Interviewer: A tryptophan stands out on one loop of this site. The target is the [ribosomal protein bS18]-alanine N-acetyltransferase from Desulfobulbaceae, with this sequence: MIPADLDEVLRLEAENPSPWSREDIEREIGRYDRILYVTVDETLGVIVGWCCCRFLDDQAELLKIAVLGSMRRRGVASGLLTLLLEYLAGRGVQALYLEVRSRNFPALRFYRKHGFAEVGRRRRYYFSPDDDAIVLERDFAQ

The 67-residue minibinder starts as: PRIERRELPMRAAGAAGSDGAPYRVHMYRNLEPRPLEELLRSPPRVPAEQRRPGPDFLVERVRARLQ

Predicted structure:
């Protein structure tokens, strides 16, 4: 990833309630079997969203997806997720997993719209505040 | 490191059902080959997202499938 991209991604992360640090993002770029998407608005030429996913064997996990606050409700997150799902399916991945706070109702609705289903719950996995993690699965088998 | 970079077009419909606005997606992937066993030995990552330490869900799921 180009250093200028990293600065723009960090600006997106600053709006997130649980932002990844520069060091976290730099570690993910350097790890094996990672995929990062960076979305650019073609008119403005600026980064407006990003996501990070990892692979392990025939399974994958979505680690982060974020969109610039002023660009929300324009379908950027849905577009990113759709491209990721198409890529993973075409690569022969069997399932995509993610973890989300049980009280993050907007995110839960977003993932369910994209075919994710709850397959597990990790009790009191999050803190500040305490919350469970819902484990969601997007199964590519029909 | 072997980094794959792809550009993909993306159109995203705005509010009110307008024609999709044009976006470009840069996909980056580290393609350096590693054996599955080495990947399973990678330390669990706990990002600064207010998470308690615990088992790596993806590693545990893959290990269960390989029994």
């Amino acid at each position: 990833m180009i250093p200028a991209d990293l600065d723009e991604v960090l600006r997106l992360e600053a709006e997130n309630p649980s932002p990844w640090s520069r060091e976290d993002i730099e570690r993910e770029i350097g790890r094996y079997d990672r995929i990062l998407y960076v979305t650019v608005d073609e008119t403005l030429g600026v980064i407006v969203g990003w996501c990070c996913c990892r692979f392990l064997d025939d399974q994958a996990e979505l680690l982060k997806i974020a969109v610039l606050g002023s660009m929300r409700r324009r379908g950027v997150a849905s577009g990113l997720l759709t491209l990721l799902l198409e890529y993973l399916a075409g690569r022969g991945v069997q399932a995509l997993y993610l973890e989300v706070r049980s009280r993050n109702f907007p995110a839960l609705r977003f993932y369910r719209k994209h075919g994710f289903a709850e397959v597990g719950r990790r009790r009191r996995y999050y803190f500040s505040p305490d919350d469970d993690a819902i484990v969601l699965e997007r199964d590519f088998a029909q | 490191p072997r980094i794959e970079r792809r550009e993909l077009p993306m159109r995203a419909a705005g509010a009110a059902g307008s024609d999709g606005a044009p976006y470009r997606v840069h996909m980056y992937r580290n393609l350096e080959p590693r054996p599955l066993e080495e990947l399973l030995r990678s330390p669990p990552r706990v990002p600064a997202e207010q998470r308690r330490p615990g088992p790596d869900f993806l590693v545990e799921r893959v290990r269960a499938r390989l029994q």

How do they fit together?

Designer: Every structure and outcome here is computed, not measured. The binder's second strand pairs with a target strand, a long binder loop passes that tryptophan, Trp20, and both binder helices rest around target Leu56.

Interviewer: Is the first mutation, Leu58Met, likely to hurt the interaction?

Designer: No, predicted binding stays about the same. In the binder's second helix, leucine lies against target Arg54, Leu56, Gln59, Ala60 and Glu61. Methionine keeps those neighbours and reaches Tyr97, while contacts shift elsewhere. Either hydrophobic side chain seems to fit, and leucine stays.

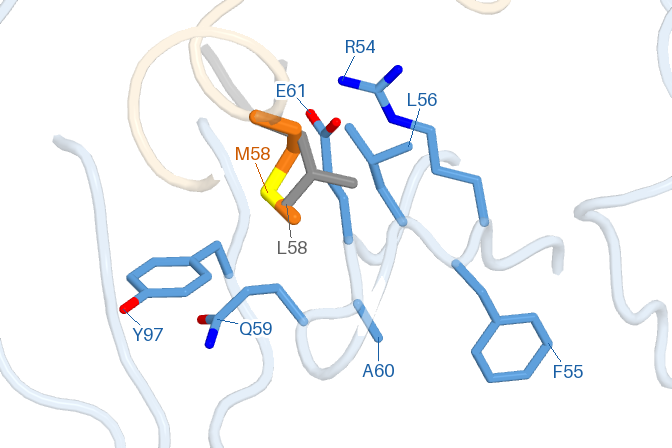
Leu58Met near target Arg54, Leu56 and Tyr97, with the old side chain gray, the new one orange and target residues blue. Only one of the repeated predictions is pictured each time, with dashes for its possible hydrogen bonds; the description keeps to bonds found in a majority of the models.

Interviewer: True or false: Tyr28Asp would cost the binder some binding.

Designer: True, the predicted loss is large, so tyrosine stays. From the second strand, it hydrogen-bonds to target Asp5, rests against Val38 and pairs backbones with Leu36. The variant has no reliable placement. Aspartate removes the ring and probably brings a repelling charge near Asp5.

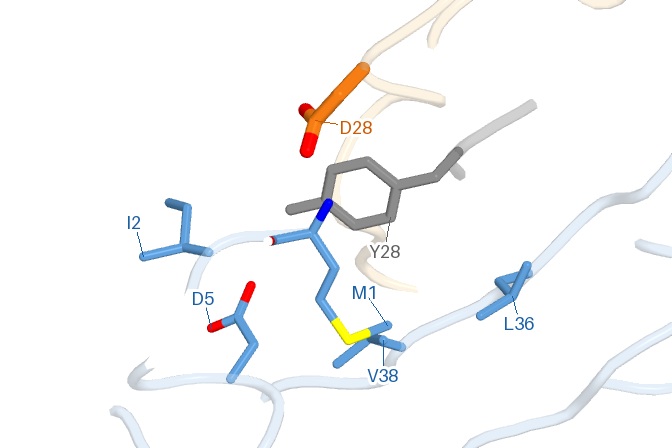
Tyr28Asp overlaid on the earlier pose, beside target Asp5, Leu36 and Val38.

Interviewer: Would Glu4Arg hurt the binder's grip?

Designer: No, binding is expected to hold steady. Neither side chain makes lasting contact with the target from this first-strand position, which may be why reversing the charge matters little. The mutation is not kept.

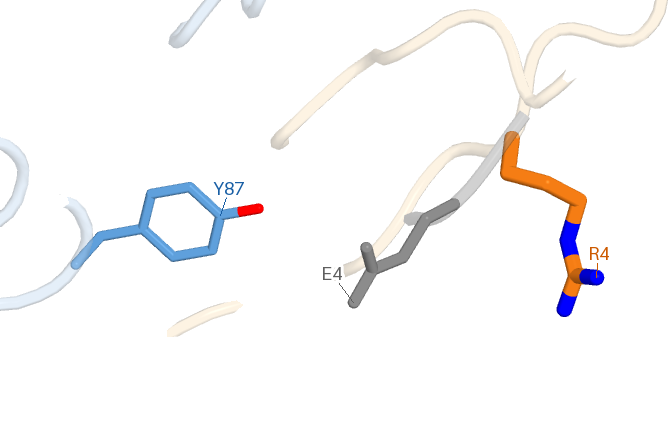
Glu4Arg with target Tyr87.

Interviewer: Are Arg34Trp, Pro43Ala and Asp56Glu together likely to hurt the interaction?

Designer: Yes, predicted binding is weaker, and they are dropped. All sit in binder loops: Arg34 leans on target Tyr32, Pro43 grazes target Arg31, and Asp56 forms a salt bridge with target Arg54. The variant cannot be placed with confidence, and no single mutation can be blamed.

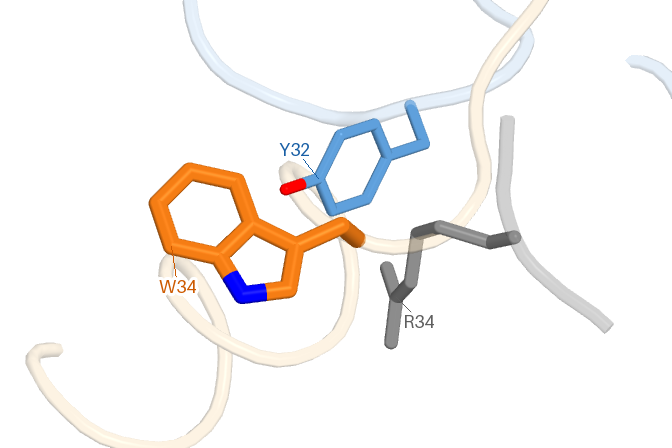
Arg34Trp overlaid on the earlier pose, beside target Tyr32.

Interviewer: True or false: Glu49Leu would cost some binding.

Designer: False, modelled binding is retained. This loop glutamate touches target Ser18, hydrogen-bonds to Trp20 and forms a salt bridge with Lys64. Leucine simply rests on Ser18 and Pro19, so those polar links appear dispensable. With no clear gain, glutamate stays.

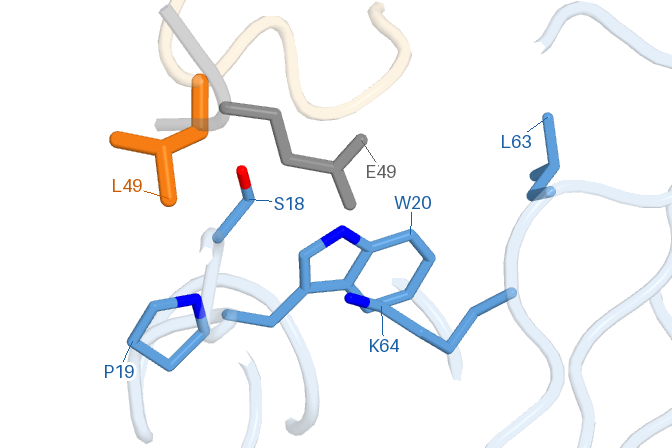
Glu49Leu among target Ser18, Pro19, Trp20 and Lys64.

Interviewer: Would Arg65Glu loosen the grip?

Designer: Yes, it is predicted to weaken binding greatly. Near the end of the second helix, arginine forms a salt bridge with target Asp58 and lies against Gln59. No dependable pose emerges for the variant, plausibly because glutamate turns attraction into repulsion. Arginine stays.

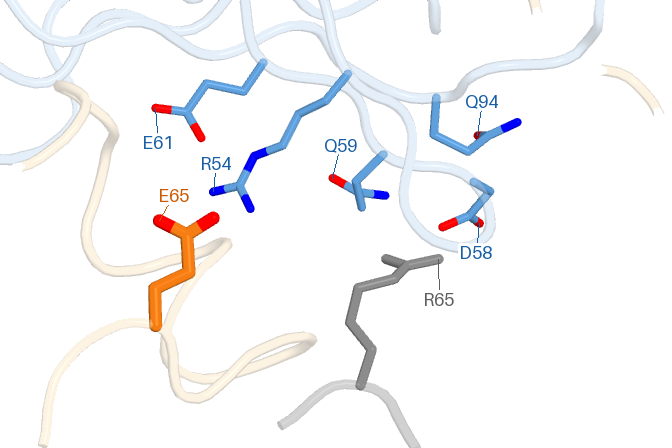
Arg65Glu overlaid on the earlier pose, near target Asp58 and Gln59.

Interviewer: Is Gly54Gln likely to harm the interaction?

Designer: No, the computed interaction is much the same. The loop glycine only brushes target Arg122, whereas glutamine settles against Arg122 and Tyr125. There seems to be room for a side chain but little reward for adding this one, so glycine remains.

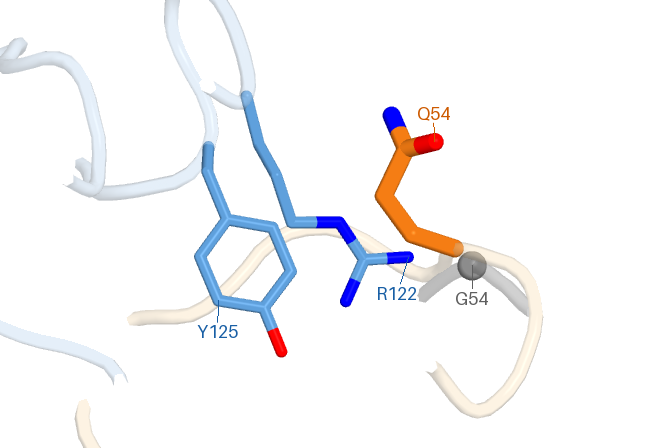
Gly54Gln beside target Arg122 and Tyr125.

Interviewer: True or false: combining Pro47Leu, Ala48Tyr and Val62Glu would cost binding.

Designer: True, predicted binding falls sharply, and the set is discarded. In the binder's loop, Pro47 rests on target Trp20, while Ala48 has no consistent partner. Val62, in the second helix, meets target Leu56, Asp57 and Gln59. A negative charge beside that leucine and aspartate could be costly, but the variant's pose is uncertain and the mutations are not separated.

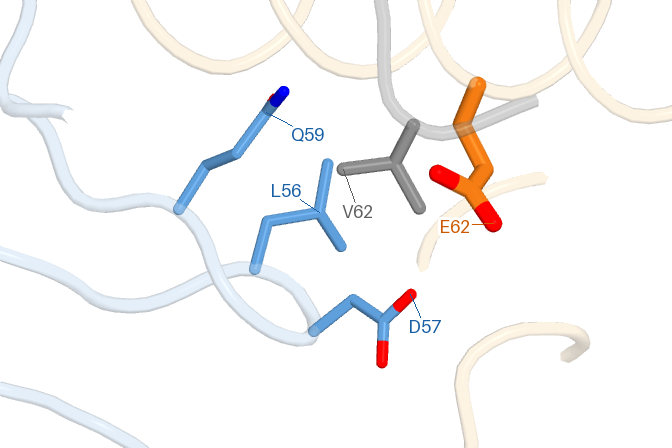
Val62Glu with target Leu56, Asp57 and Gln59.

Interviewer: Would a variant with Met10Leu, His26Arg and Gln50Asp hurt the grip?

Designer: No, predicted binding holds level. Binder Arg26, on the second strand, gains a salt bridge to target Asp5. In the loop, binder Asp50 replaces a hydrogen bond to target Arg101 with a salt bridge. On the first strand, however, binder Leu10 loses methionine's contacts with target Thr39, Leu80 and Leu83. Gains and losses may cancel, and the starting sequence remains the best design so far.

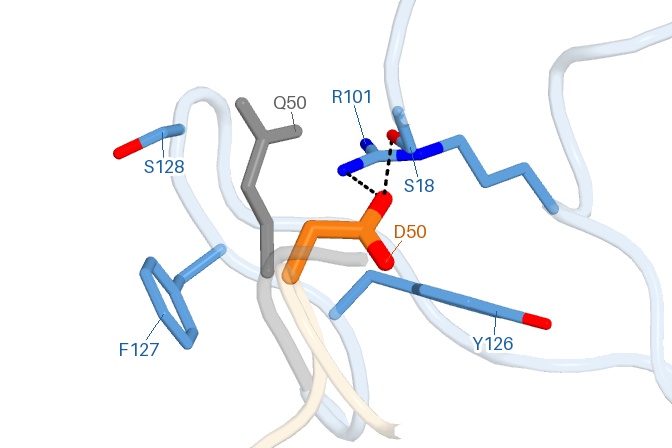
Gln50Asp near target Ser18, Arg101, Tyr126 and Phe127.

Interviewer: Are His26Arg, Met27Gln and Val46Pro likely to hurt the interaction?

Designer: No, they are predicted to help. Binder Arg26 keeps its backbone pairing with target Val38 and adds contact with Ile2 and the salt bridge to Asp5. Next along the strand, glutamine gives up contact with target Tyr87, but its amide hydrogen-bonds to Tyr37. In the loop, proline nestles against target Trp20 and Glu28, where valine has no stable contact. Any of these could contribute, and all three enter the best design so far.

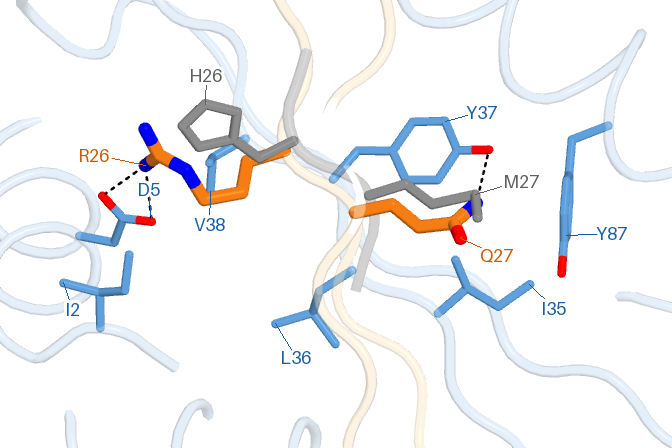
His26Arg and Met27Gln along target Ile2, Asp5, Ile35 and Tyr37.

Interviewer: True or false: adding Gln50Ala to that design would cost binding.

Designer: False, binding is expected to be retained. Like glutamine, alanine lies against target Phe127 and pairs with its backbone. That suggests the long side chain matters little here, though glutamine is kept.

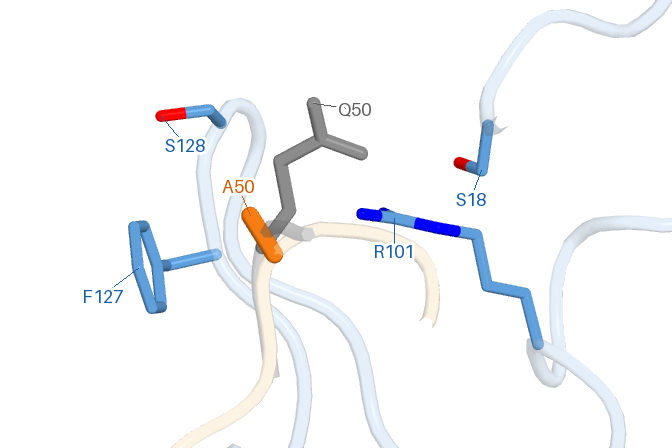
Gln50Ala near target Arg101 and Phe127.

Interviewer: Would Pro55Ala weaken the grip?

Designer: No, the modelled grip hardly changes. This loop position hydrogen-bonds to target Arg122 through its backbone, which alanine does too. The ring appears optional, but the mutation is not carried forward.

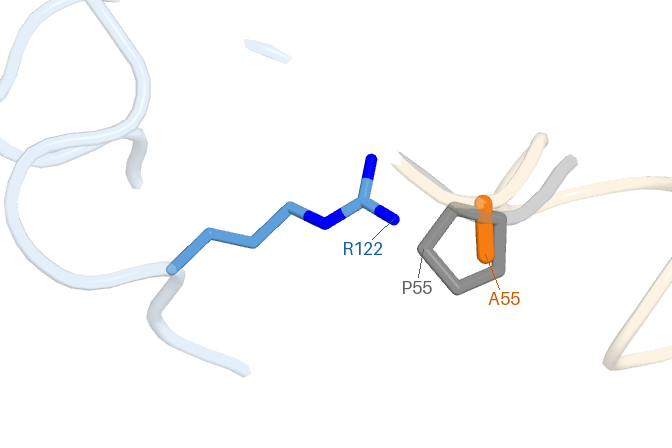
Pro55Ala beside target Arg122.

Interviewer: Is Tyr28Asp with Gln50Met likely to hurt the interaction?

Designer: Yes, the prediction is far worse, and neither is kept. In the best design so far, binder Tyr28 touches target Met1 and Ile29 and hydrogen-bonds to Asp5 and the Ile2 backbone, while binder Gln50 pairs with target Phe127. The variant finds no convincing pose. Tyr28Asp is the likelier cause, given its large effect alone and the tolerance for alanine at position 50.

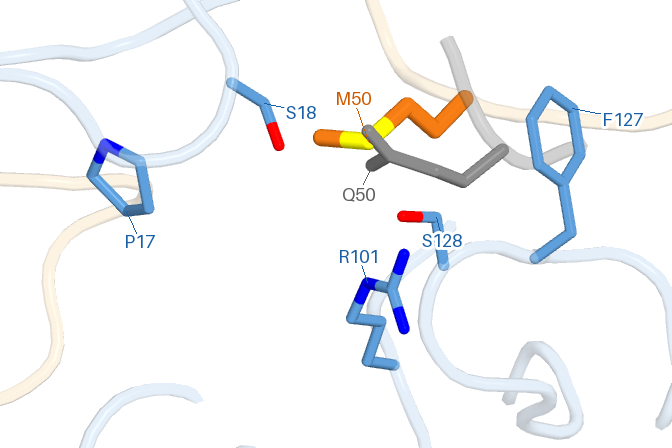
Gln50Met near target Ser18, Arg101 and Phe127.

Interviewer: True or false: Phe57Tyr with Arg61Lys would cost binding.

Designer: False, computed binding is about equal. In the second helix, either ring at position 57 lies against target Tyr97 and Val135, and either basic side chain at 61 touches Tyr97. Similar chemistry seems to preserve the fit. The pair is not adopted.

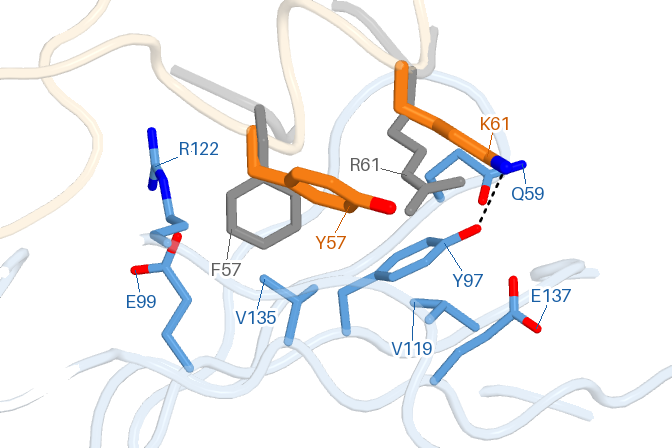
Phe57Tyr and Arg61Lys with target Tyr97, Val135 and Glu137.

Interviewer: Would Arg61Lys alone hurt the grip?

Designer: No, it is predicted to hold steady. Lysine keeps the positive charge and the contact with target Tyr97, and also reaches Gln59. Elsewhere, binder Arg45 loses a salt bridge to target Glu99. Arginine remains at 61.

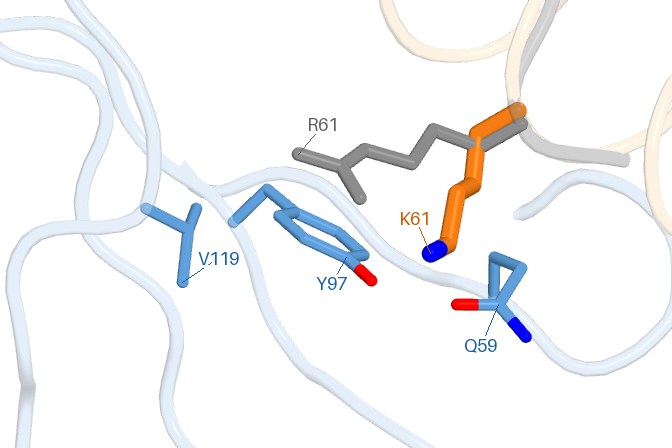
Arg61Lys near target Gln59, Tyr97 and Val119.

Interviewer: Is Val59Ala likely to hurt the interaction?

Designer: No, predicted binding improves, and alanine joins the best design so far. Valine in the second helix presses on target Leu56, while alanine only skims Arg54 and Leu56, so the local contacts do not explain the gain. Alanine may favor the helix or let the binder settle differently. New contacts do appear with target Gly30, Arg31 and Tyr32, although a hydrogen bond to Tyr87 goes.

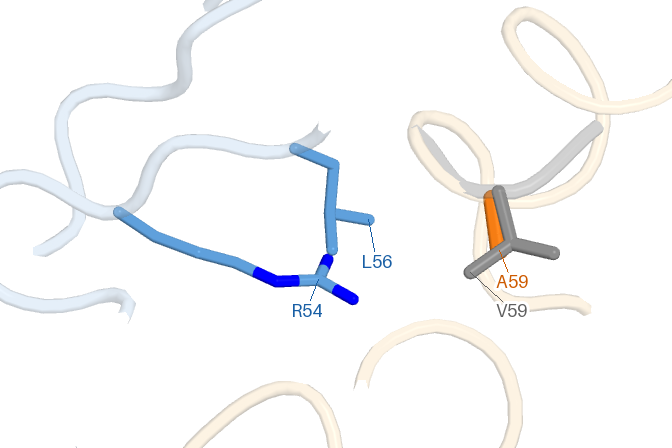
Val59Ala beside target Arg54 and Leu56.

Interviewer: True or false: Pro22Ala with Arg34Gln would cost binding.

Designer: False, the pair gains predicted binding and is kept. On the second strand, alanine preserves the backbone hydrogen bond to target Glu42 and now also rests against that residue. In the loop, glutamine leans on target Tyr32 as arginine does. Elsewhere, binder Gln27 reaches target Tyr87, and binder Arg29 hydrogen-bonds to the backbone of target Tyr32. Removing proline may relax the strand, but neither mutation can take sole credit.

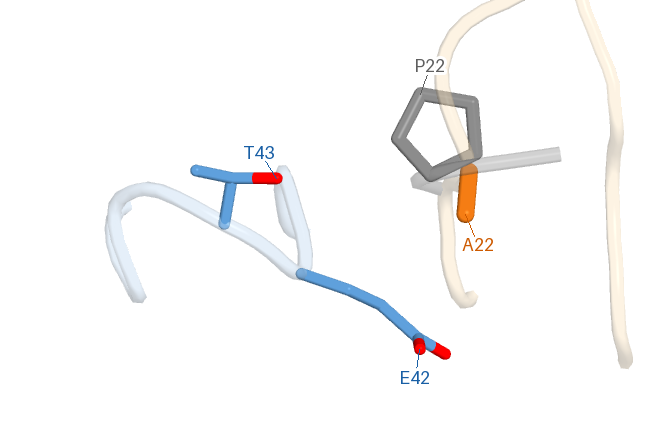
Pro22Ala beside target Glu42 and Thr43.

Interviewer: Which design is best overall?

Designer: The one carrying Pro22Ala, His26Arg, Met27Gln, Arg34Gln, Val46Pro and Val59Ala. It is predicted to bind far better than the start, with a confidently modelled interface. Its sequence is: PRIERRELPMRAAGAAGSDGAAYRVRQYRNLEPQPLEELLRSPPRPPAEQRRPGPDFLAERVRARLQ

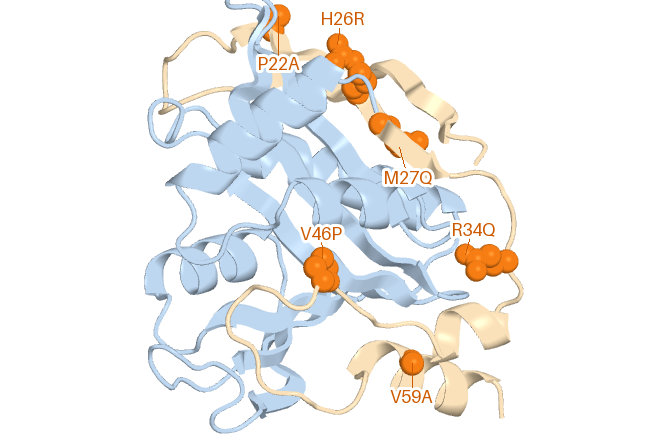
The final complex, with the target pale blue, the binder pale orange and side chains that differ from the start as orange spheres.

Interviewer: What does this target want from a binder?

Designer: The predictions favor a strand, binder positions 22 to 28, that pairs backbones with target Leu36, Val38, Val40 and Glu42. Tyrosine at 28 offers both a ring to pack and a hydroxyl for target Asp5. Alanine at 22, arginine at 26 and glutamine at 27 are favored, though only as parts of combinations, as are glutamine at 34 and proline at 46, against target Tyr32 and Trp20 respectively.

In the second helix, they favor an aromatic ring at 57, hydrophobic side chains at 58 and 62 around target Leu56, a small alanine at 59, and arginine at 65 facing target Asp58. In the loop, binder Arg51 and Arg52 form salt bridges with target Glu99 and Asp130, although no trial tests them. Positions 49, 50, 54 and 55 tolerate some change.

Above all, the predictions favor keeping acidic side chains away from binder positions 28 and 65, and possibly 62, each of which sits beside a target aspartate.